Nanobody variants against a Planctomycetota phosphatidylserine decarboxylase

The target was phosphatidylserine decarboxylase from a Planctomycetota bacterium: MGRLARARIPRRLRPSLWTFVAKRLGIDAATVPGYLSDYPDFLTLFTRPLLPDSRPLPESSCWLSPADGRLVAHSTVTAEGSWVIKGTPYSTAELLPDGELNGLLGYQALQIYLSPKDYHRFHAPCDLQILSAVVEPGDLQPVDPSLTRRSMRVLVTNRRILLHCRNSDGTPFALLYVGALNVGGMSFPFDTTLGQGPWVRTSRTYDPPHLLAAGEEMGRFEFGSTVVVFAPPELRSLTELDGQTLARTPLLANPQGPETTPDTSSA

The starting binder was a 116-residue nanobody (VHH): QLQLVESGGGLVQAGGSMRLSCAASGSITGYVMGWHRQAPGKQRELVAAIVSRLTVADDSVKGRFTISRDNTKNTVYLQMNSLKVEDTAVYYCARSSSGDAEFAYWGQGTQVTVSS

This is the structural model for those sequences.
């Protein structure tokens, strides 16, 4: 599968093939930048960029969705017991051993599933520093909730990369990227060696930290994947469970300020 | 097209101070702004970067150089204190592009020369 996804297609065949592939997968060809003839293989089409200026950042102070997809789980990180998503228990040690999640106890975890038709690059949810990266080895099982009855266990069995971050207020948070299927690679412009193997347990610290503005590209999945946002518990989700979300659009709002009386005016 | 214009460079004795400015022709709000330098015969390297209140600086300049910005003037500054001969380089201002982590826009550079 990985070698086939990188097989170069003769330029003259690309428009017809990619029109067919887009139709079969449900990709809106109008959202694919440039000419279809510019895409030499399947992997290049799946990791396509956004159309220029198609997703302007919102004016409000909020956390942005890091990815296109569906919010398939929203839970709280606990230290002592199972963290349960759709009836499937986890522990923090199963997800990432050696206390990697201890600083995030009580945080909300938002799991976003990217389907094959979705845009596969992921973006900074806020202005942030990337302090460290942890690579956890694992399998490449399917992450699509509709394709496997035990797809929620993929968070603890599939290979994954955790980024430890801080936002502009100094608040720690984390982003977890979970690989899937035979192609399960990830690439990160800020660290071109990250996500390229070997897939053994490793940790790296960035000094100085990498600095990204809200909405900047952080990386891309090479085929079908999941992102988990570990965010401070006081932020309010703007997306309902099973709702769609788009990269660079609002995901989490700051806590609502003192409430004004809702009966004072409606016009 | 966004333009970045550096100023404030020149000759300074070791131990001295200098402040570089980078005026942008468009908004710098919401972008990563950075100062890079290139010494003769060396690769260009990041010196310091800023987005909102977050700053980073290379270890060789920590405690001596401070990056700051003024969004109302679309200007980024690099305050350089306790200058050393090895700080001699051409200093470049840069801005990231929308939706991309790379620095996409670059100034022409300003020469900083530190004499012993």
């Amino acid at each position: 599968m990985g070698r086939l996804a990188r097989a170069r297609i003769p330029r003259r065949l690309r428009p017809s093939l990619w029109t067919f592939v887009a139709k079969r997968l449900g990709i809106d060809a109008a959202t694919v930048p440039g000419y279809l003839s510019d895409y030499p293989d399947f992997l290049t089409l799946f990791t396509r960029p956004l159309l220029p200026d198609s997703r302007p950042l919102p004016e409000s102070s909020c956390w942005l969705s890091p990815a296109d997809g569906r919010l398939v789980a929203h839970s709280t990180v606990t230290a002592e017991g199972s963290w349960v998503i759709k009836g499937t228990p986890y522990s923090t040690a199963e997800l990432l051993p050696d206390g990697e999640l201890n600083g995030l106890l009580g945080y909300q975890a938002l799991q976003i599933y990217l389907s094959p038709k979705d845009y596969h690059r992921f973006h900074a949810p806020c202005d942030l520093q990337i302090l460290s990266a942890v690579v956890e080895p694992g399998d490449l099982q399917p992450v699509d909730p509709s394709l496997t009855r035990r797809s929620m266990r993929v968070l603890v069995t599939n290979r994954r990369i955790l980024l430890h971050c801080r936002n502009s207020d100094g608040t720690p948070f984390a982003l977890l990227y979970v690989g899937a299927l035979n192609v399960g690679g990830m690439s990160f412009p800020f660290d071109t060696t990250l996500g390229q193997g070997p897939w053994v347990r490793t940790s790296r610290t960035y000094d100085p930290p990498h600095l990204l503005a809200a909405g900047e590209e952080m990386g891309r999945f090479e085929f079908g994947s999941t992102v988990v946002v570990f965010a401070p518990p006081e932020l309010r989700s703007l997306t309902e469970l099973d709702g769609q979300t788009l990269a660079r659009t609002p995901l989490l709002a700051n806590p609502q300020g003192p409430e004004t009386t809702p009966d004072t005016s409606s016009a | 097209q966004l333009q970045l214009v550096e100023s404030g460079g020149g000759l300074v004795q070791a131990g001295g101070s200098m402040r570089l400015s980078c005026a942008a022709s468009g908004s710098i709000t919401g972008y990563v702004m950075g100062w890079h330098r290139q010494a003769p015969g060396k690769q260009r390297e990041l010196v310091a970067a800023i987005v909102s209140r977050l700053t980073v600086a290379d270890d060789s300049v920590k405690g001596r150089f401070t990056i700051s910005r003024d969004n109302t003037k679309n200007t980024v500054y690099l305050q350089m204190n306790s200058l050393k001969v090895e700080d001699t380089a051409v200093y470049y201002c840069a801005r990231s592009s929308s939706g991309d982590a790379e620095f996409a826009y670059w100034g022409q550079g300003t020469q900083v020369t530190v004499s012993s």

The site combined strand and loop residues of the target, mainly D127 to Q129, N167 to D169, and D207 to E217. Binder CDR2 supplied most of the starting interface, joined by V32 from CDR1, S96 and G99 from CDR3, and framework residues D59 and K62. Numbering is sequential along each chain and follows no antibody scheme. All structures and binding effects here were computed, not measured.

1. Per the model, V51A lowered affinity sharply relative to the starting design. Binder V51, in CDR2, had rested against target D127, L211 and A213, and with alanine the nanobody could no longer be placed reliably on the target. Removing two methyl groups probably left a gap over the nonpolar L211 and A213, although there was no dependable structure to confirm this. Valine was retained.

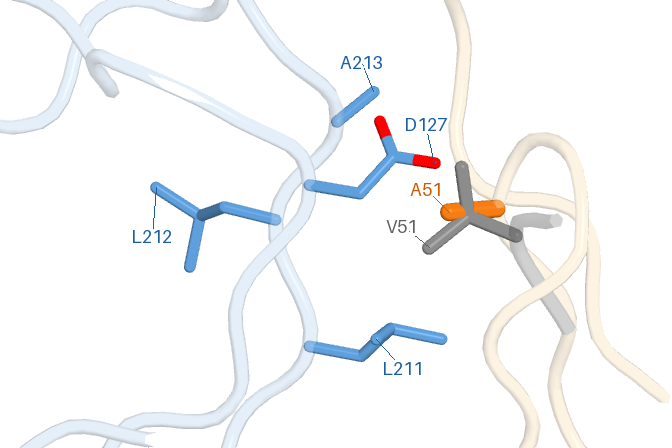
V51A beside target D127, L211, L212 and A213, with the old side chain in gray, the new one in orange and target residues in blue. Throughout, dashed lines are the polar contacts of just the one model drawn; the discussion ignores those that don't recur across predictions.

2. Applied to the starting design, A101P was roughly neutral for predicted binding. Binder A101, in CDR3, had only grazed target L212, E216 and E217. Proline settled against target P189 and E217, while binder V32 lost its contact with target L211. The gain and the loss may have offset each other, and the mutation was not carried forward.

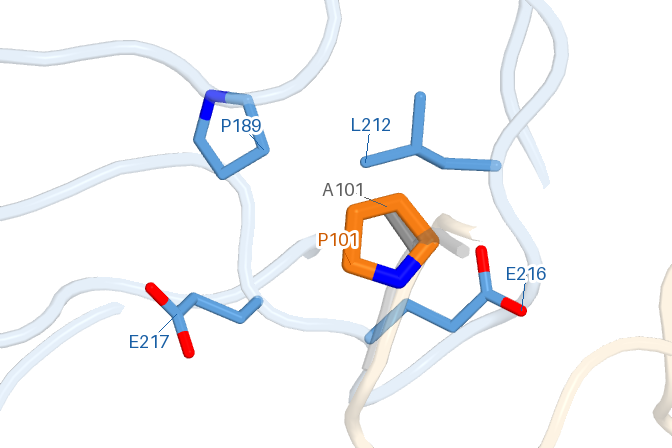
A101P with target P189, L212, E216 and E217.

3. L54R: modelled binding deteriorated severely versus the starting design. Binder L54, in CDR2, had nestled among target D127, L128, Q129, N167, S168 and L211. The arginine mutant gave no trustworthy bound arrangement. Several of those neighbors are polar, but the space between them probably suited a compact hydrocarbon better than a long, charged side chain that is costly to bury. Leucine stayed.

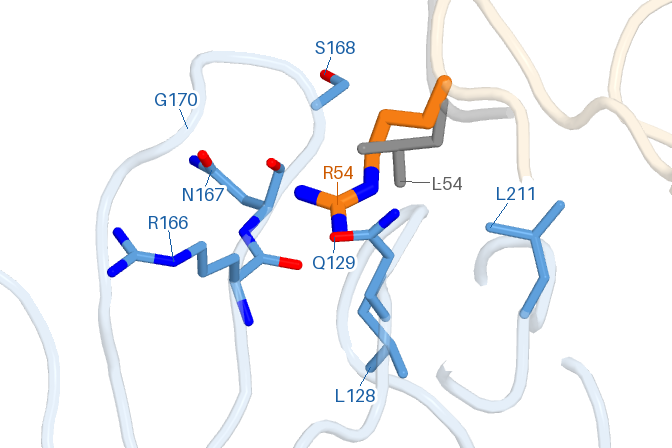
The L54R mutant laid onto the earlier design's pose, among target L128, Q129, R166, N167, S168 and L211.

4. D100R appeared to improve binding in the prediction. This CDR3 residue made only glancing contact with target E216 and E217, both before and after the mutation, so direct contacts did not explain the gain. One plausible reading was electrostatic: a negative charge near two glutamates became a positive one, which can help without a salt bridge. The D100R mutant became the best design so far.

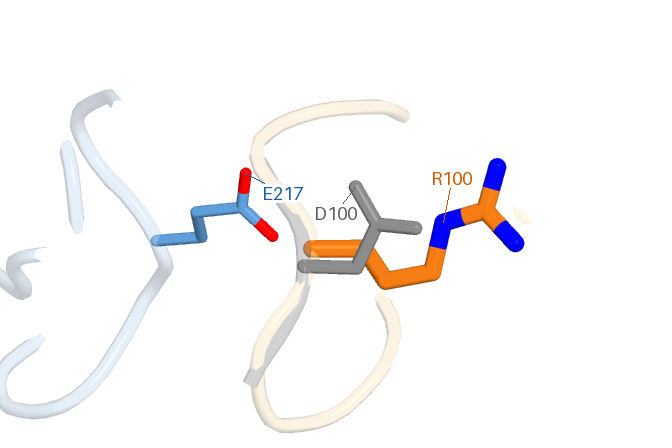
D100R shown with target E217.

5. In the V32Y mutant, predicted recognition of the target was far poorer than in the best design so far. In the starting complex, binder V32 of CDR1 had lain against the hydrophobic run of target L211, L212 and A213. With tyrosine, the binding geometry became uncertain. The phenol ring was probably too bulky for a space that valine fitted, and the mutation was dropped.

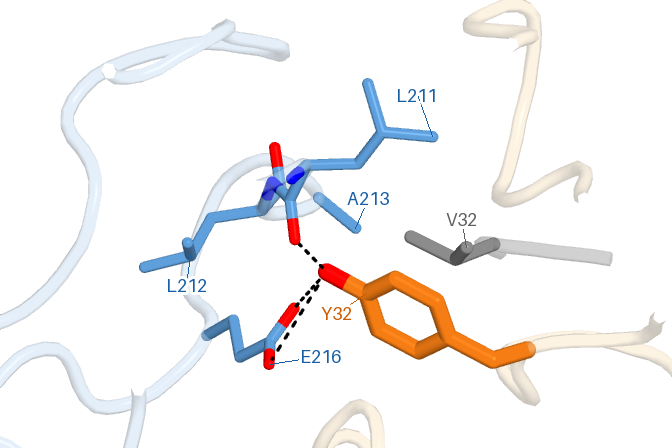
V32Y next to target L211, L212, A213 and E216.

6. According to the model, S98G boosted affinity for the target. Binder S98, in CDR3, had formed a hydrogen bond with target R248, and glycine bonded to the same arginine through its backbone. Glycine can adopt backbone angles that are strained for other residues, so it may have let the loop meet R248 more comfortably. S98G was kept, making S98G+D100R the best design so far.

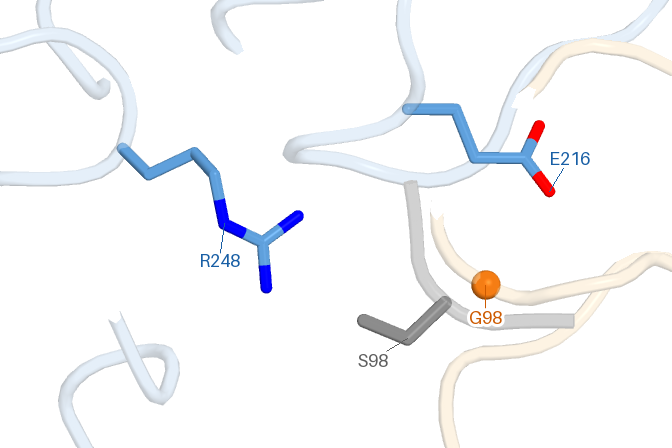
S98G with target E216 and R248.

7. Introduced into that design, G98R strongly disfavored predicted binding. The backbone hydrogen bond from binder G98 to target R248 disappeared, and the new arginine brought its positive charge close to that of R248. Repulsion on top of a lost bond was the likely cause. Arginine had been favored just two residues away, which suggested that the value of a charge depended on its immediate neighbors. Glycine was retained.

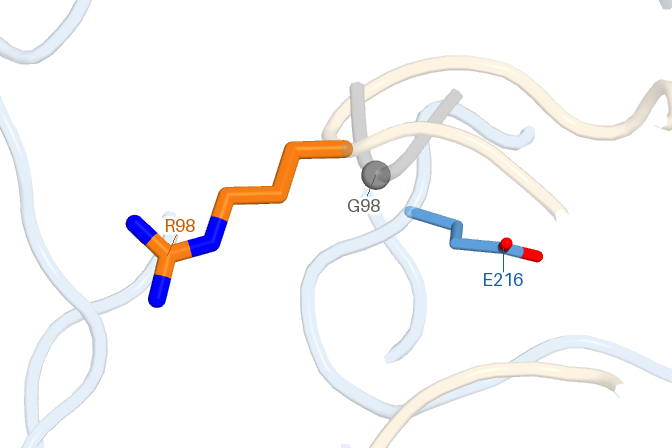
G98R shown with target E216.

8. V56N: computed binding held about steady versus the best design so far. Binder V56, in CDR2, had leaned on target P208, P209 and L211. Asparagine still touched P208 and L211 and made a hydrogen bond to the backbone of P209. That bond may have just repaid the cost of taking an amide out of water and setting it on a nonpolar surface. The mutation was not adopted.

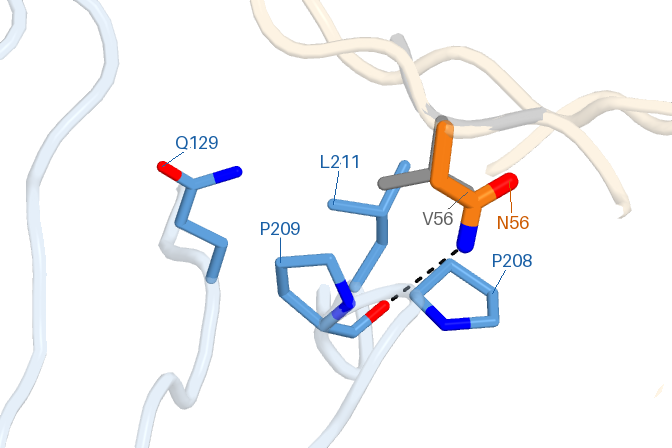
V56N beside target Q129, P208, P209 and L211.

9. G98W appeared to impair binding in the model. Tryptophan at this CDR3 position reached target L50, P52, D53 and R248, but gave up the backbone hydrogen bond that glycine had made to R248. The added surface apparently did not compensate for that bond or for glycine's flexibility. The penalty was smaller than with arginine, consistent with the absence of charge repulsion. Glycine again stayed.

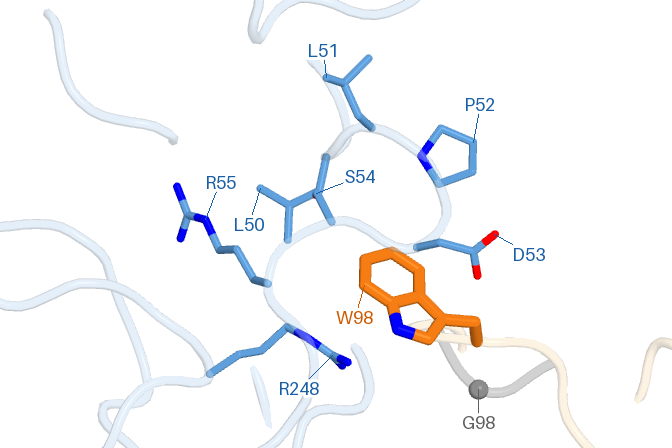
G98W with target L50 through R55 and R248.

10. In the R53K mutant, modelled recognition of the target was about equal to that of the best design so far. Binder R53, in CDR2, had formed a salt bridge with target D169, and lysine reproduced it. The positive charge seemed to matter more than the shape of the group carrying it, though no uncharged residue was tried there. Arginine was left in place.

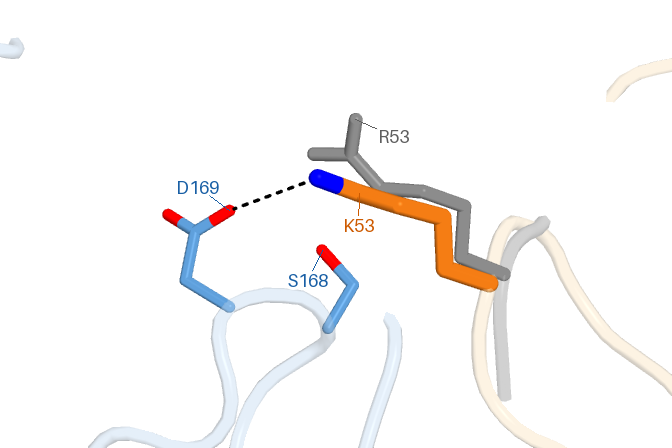
R53K next to target S168 and D169.

11. Per the model, S96R raised affinity for the target. Binder S96, in CDR3, had made a hydrogen bond to target E216. Arginine formed a salt bridge with that glutamate and also hydrogen-bonded to the backbone of target L211, while binder A101 lost contact with target L212. The long side chain could engage both a charge and a backbone carbonyl, which probably outweighed the loss. S96R+S98G+D100R became the best design so far.

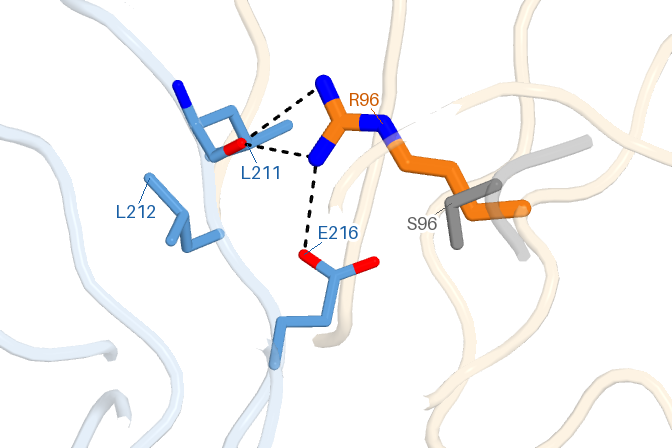
S96R with target L211, L212 and E216.

12. Added to the triple mutant, G30M was essentially neutral for computed binding. Binder G30, in CDR1, had scarcely reached target A213, whereas methionine extended to target L57. A contact at the rim may have been worth too little to pay for ordering a flexible side chain. The mutation was set aside.

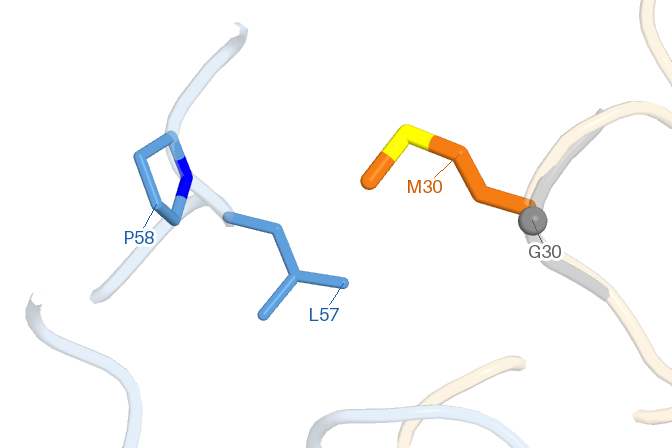
G30M near target L57 and P58.

13. G99Y: predicted binding stayed about level with the best design so far. Binder G99, in CDR3, had shared a backbone-to-backbone hydrogen bond with target E217. Tyrosine preserved it and added contacts with target L50 and R248. The main chain therefore seemed to do the useful work here, with the ring tolerated but giving no net benefit. The mutation was not carried forward.

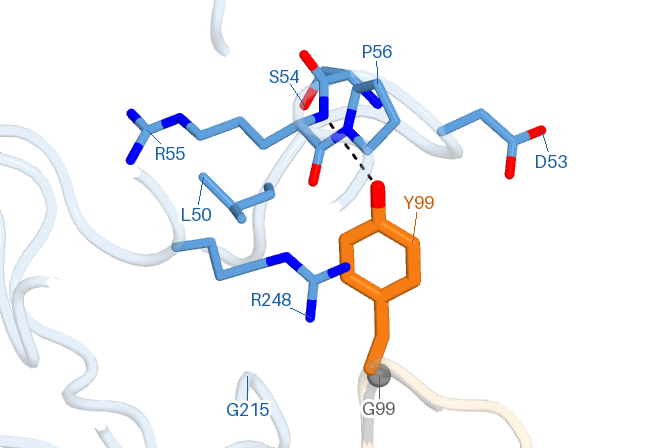
G99Y among target L50, D53 through P56, G215 and R248.

14. L54V appeared to impair modelled binding severely. Valine at this CDR2 position still met target Q129, S168 and L211, but no longer reached D127, L128 or N167. Neighboring binder T55 also lost its backbone hydrogen bond to target Q129, although binder A101 regained contact with target L212. The shorter, beta-branched side chain probably underfilled the pocket and disturbed the adjacent backbone. Together with L54R, this pointed to a need for leucine's shape as well as its hydrophobicity. Leucine was retained.

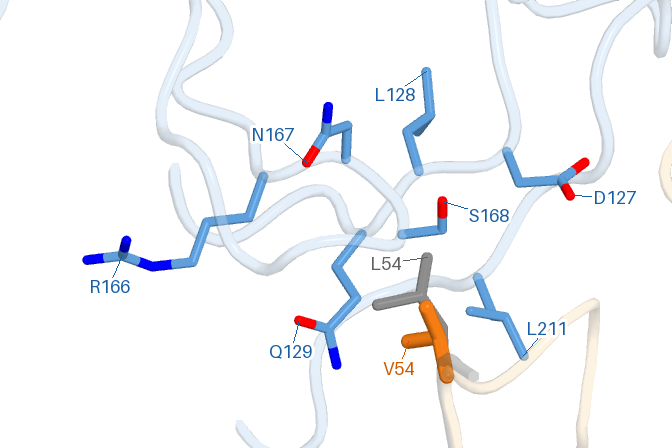
L54V among target D127, L128, Q129, R166, N167, S168 and L211.

The best design overall was S96R+S98G+D100R, predicted to bind far better than the start and with a confidently modelled interface: QLQLVESGGGLVQAGGSMRLSCAASGSITGYVMGWHRQAPGKQRELVAAIVSRLTVADDSVKGRFTISRDNTKNTVYLQMNSLKVEDTAVYYCARRSGGRAEFAYWGQGTQVTVSS

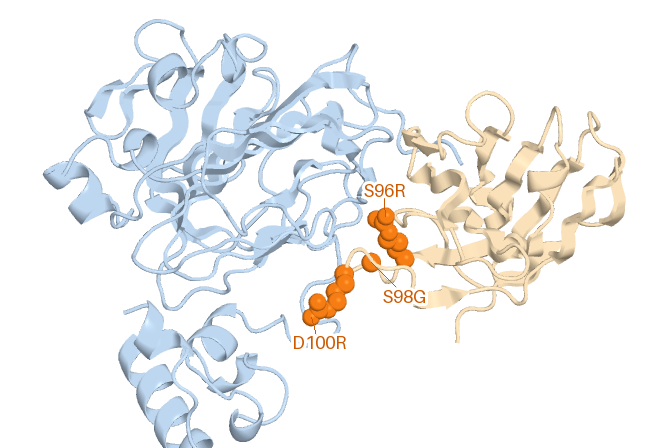
The whole final complex, with the target in pale blue, the binder in pale orange and the side chains changed by S96R+S98G+D100R as orange spheres.

Against this target, the predictions favored a closely fitted aliphatic core: binder V32 and V51 over the target stretch from L211 to A213, and binder L54 in the pocket lined by target D127 to Q129, N167, S168 and L211. Around that core, binder position 53 accepted either arginine or lysine opposite target D169. Binder S52, T55 and K62 made polar contacts with target D127, Q129 and D207, respectively, but were never varied.

In CDR3, the predictions favored arginine at binder position 96 to engage target E216 and the L211 backbone, glycine at 98 to present its backbone to target R248, and arginine over aspartate at 100. The basis of that last preference remained uncertain, since binder R100 lay near the like charges of target R121 and R220 in the final model. Binder position 99 held its backbone bond to target E217 as either glycine or tyrosine.

The predictions argued against shrinking binder V51 or L54, placing a long charged residue at 54 or a large ring at 32, and putting bulk or, especially, positive charge at 98. New contacts from binder positions 30, 56, 99 and 101 were tolerated but brought no clear gain in expected affinity.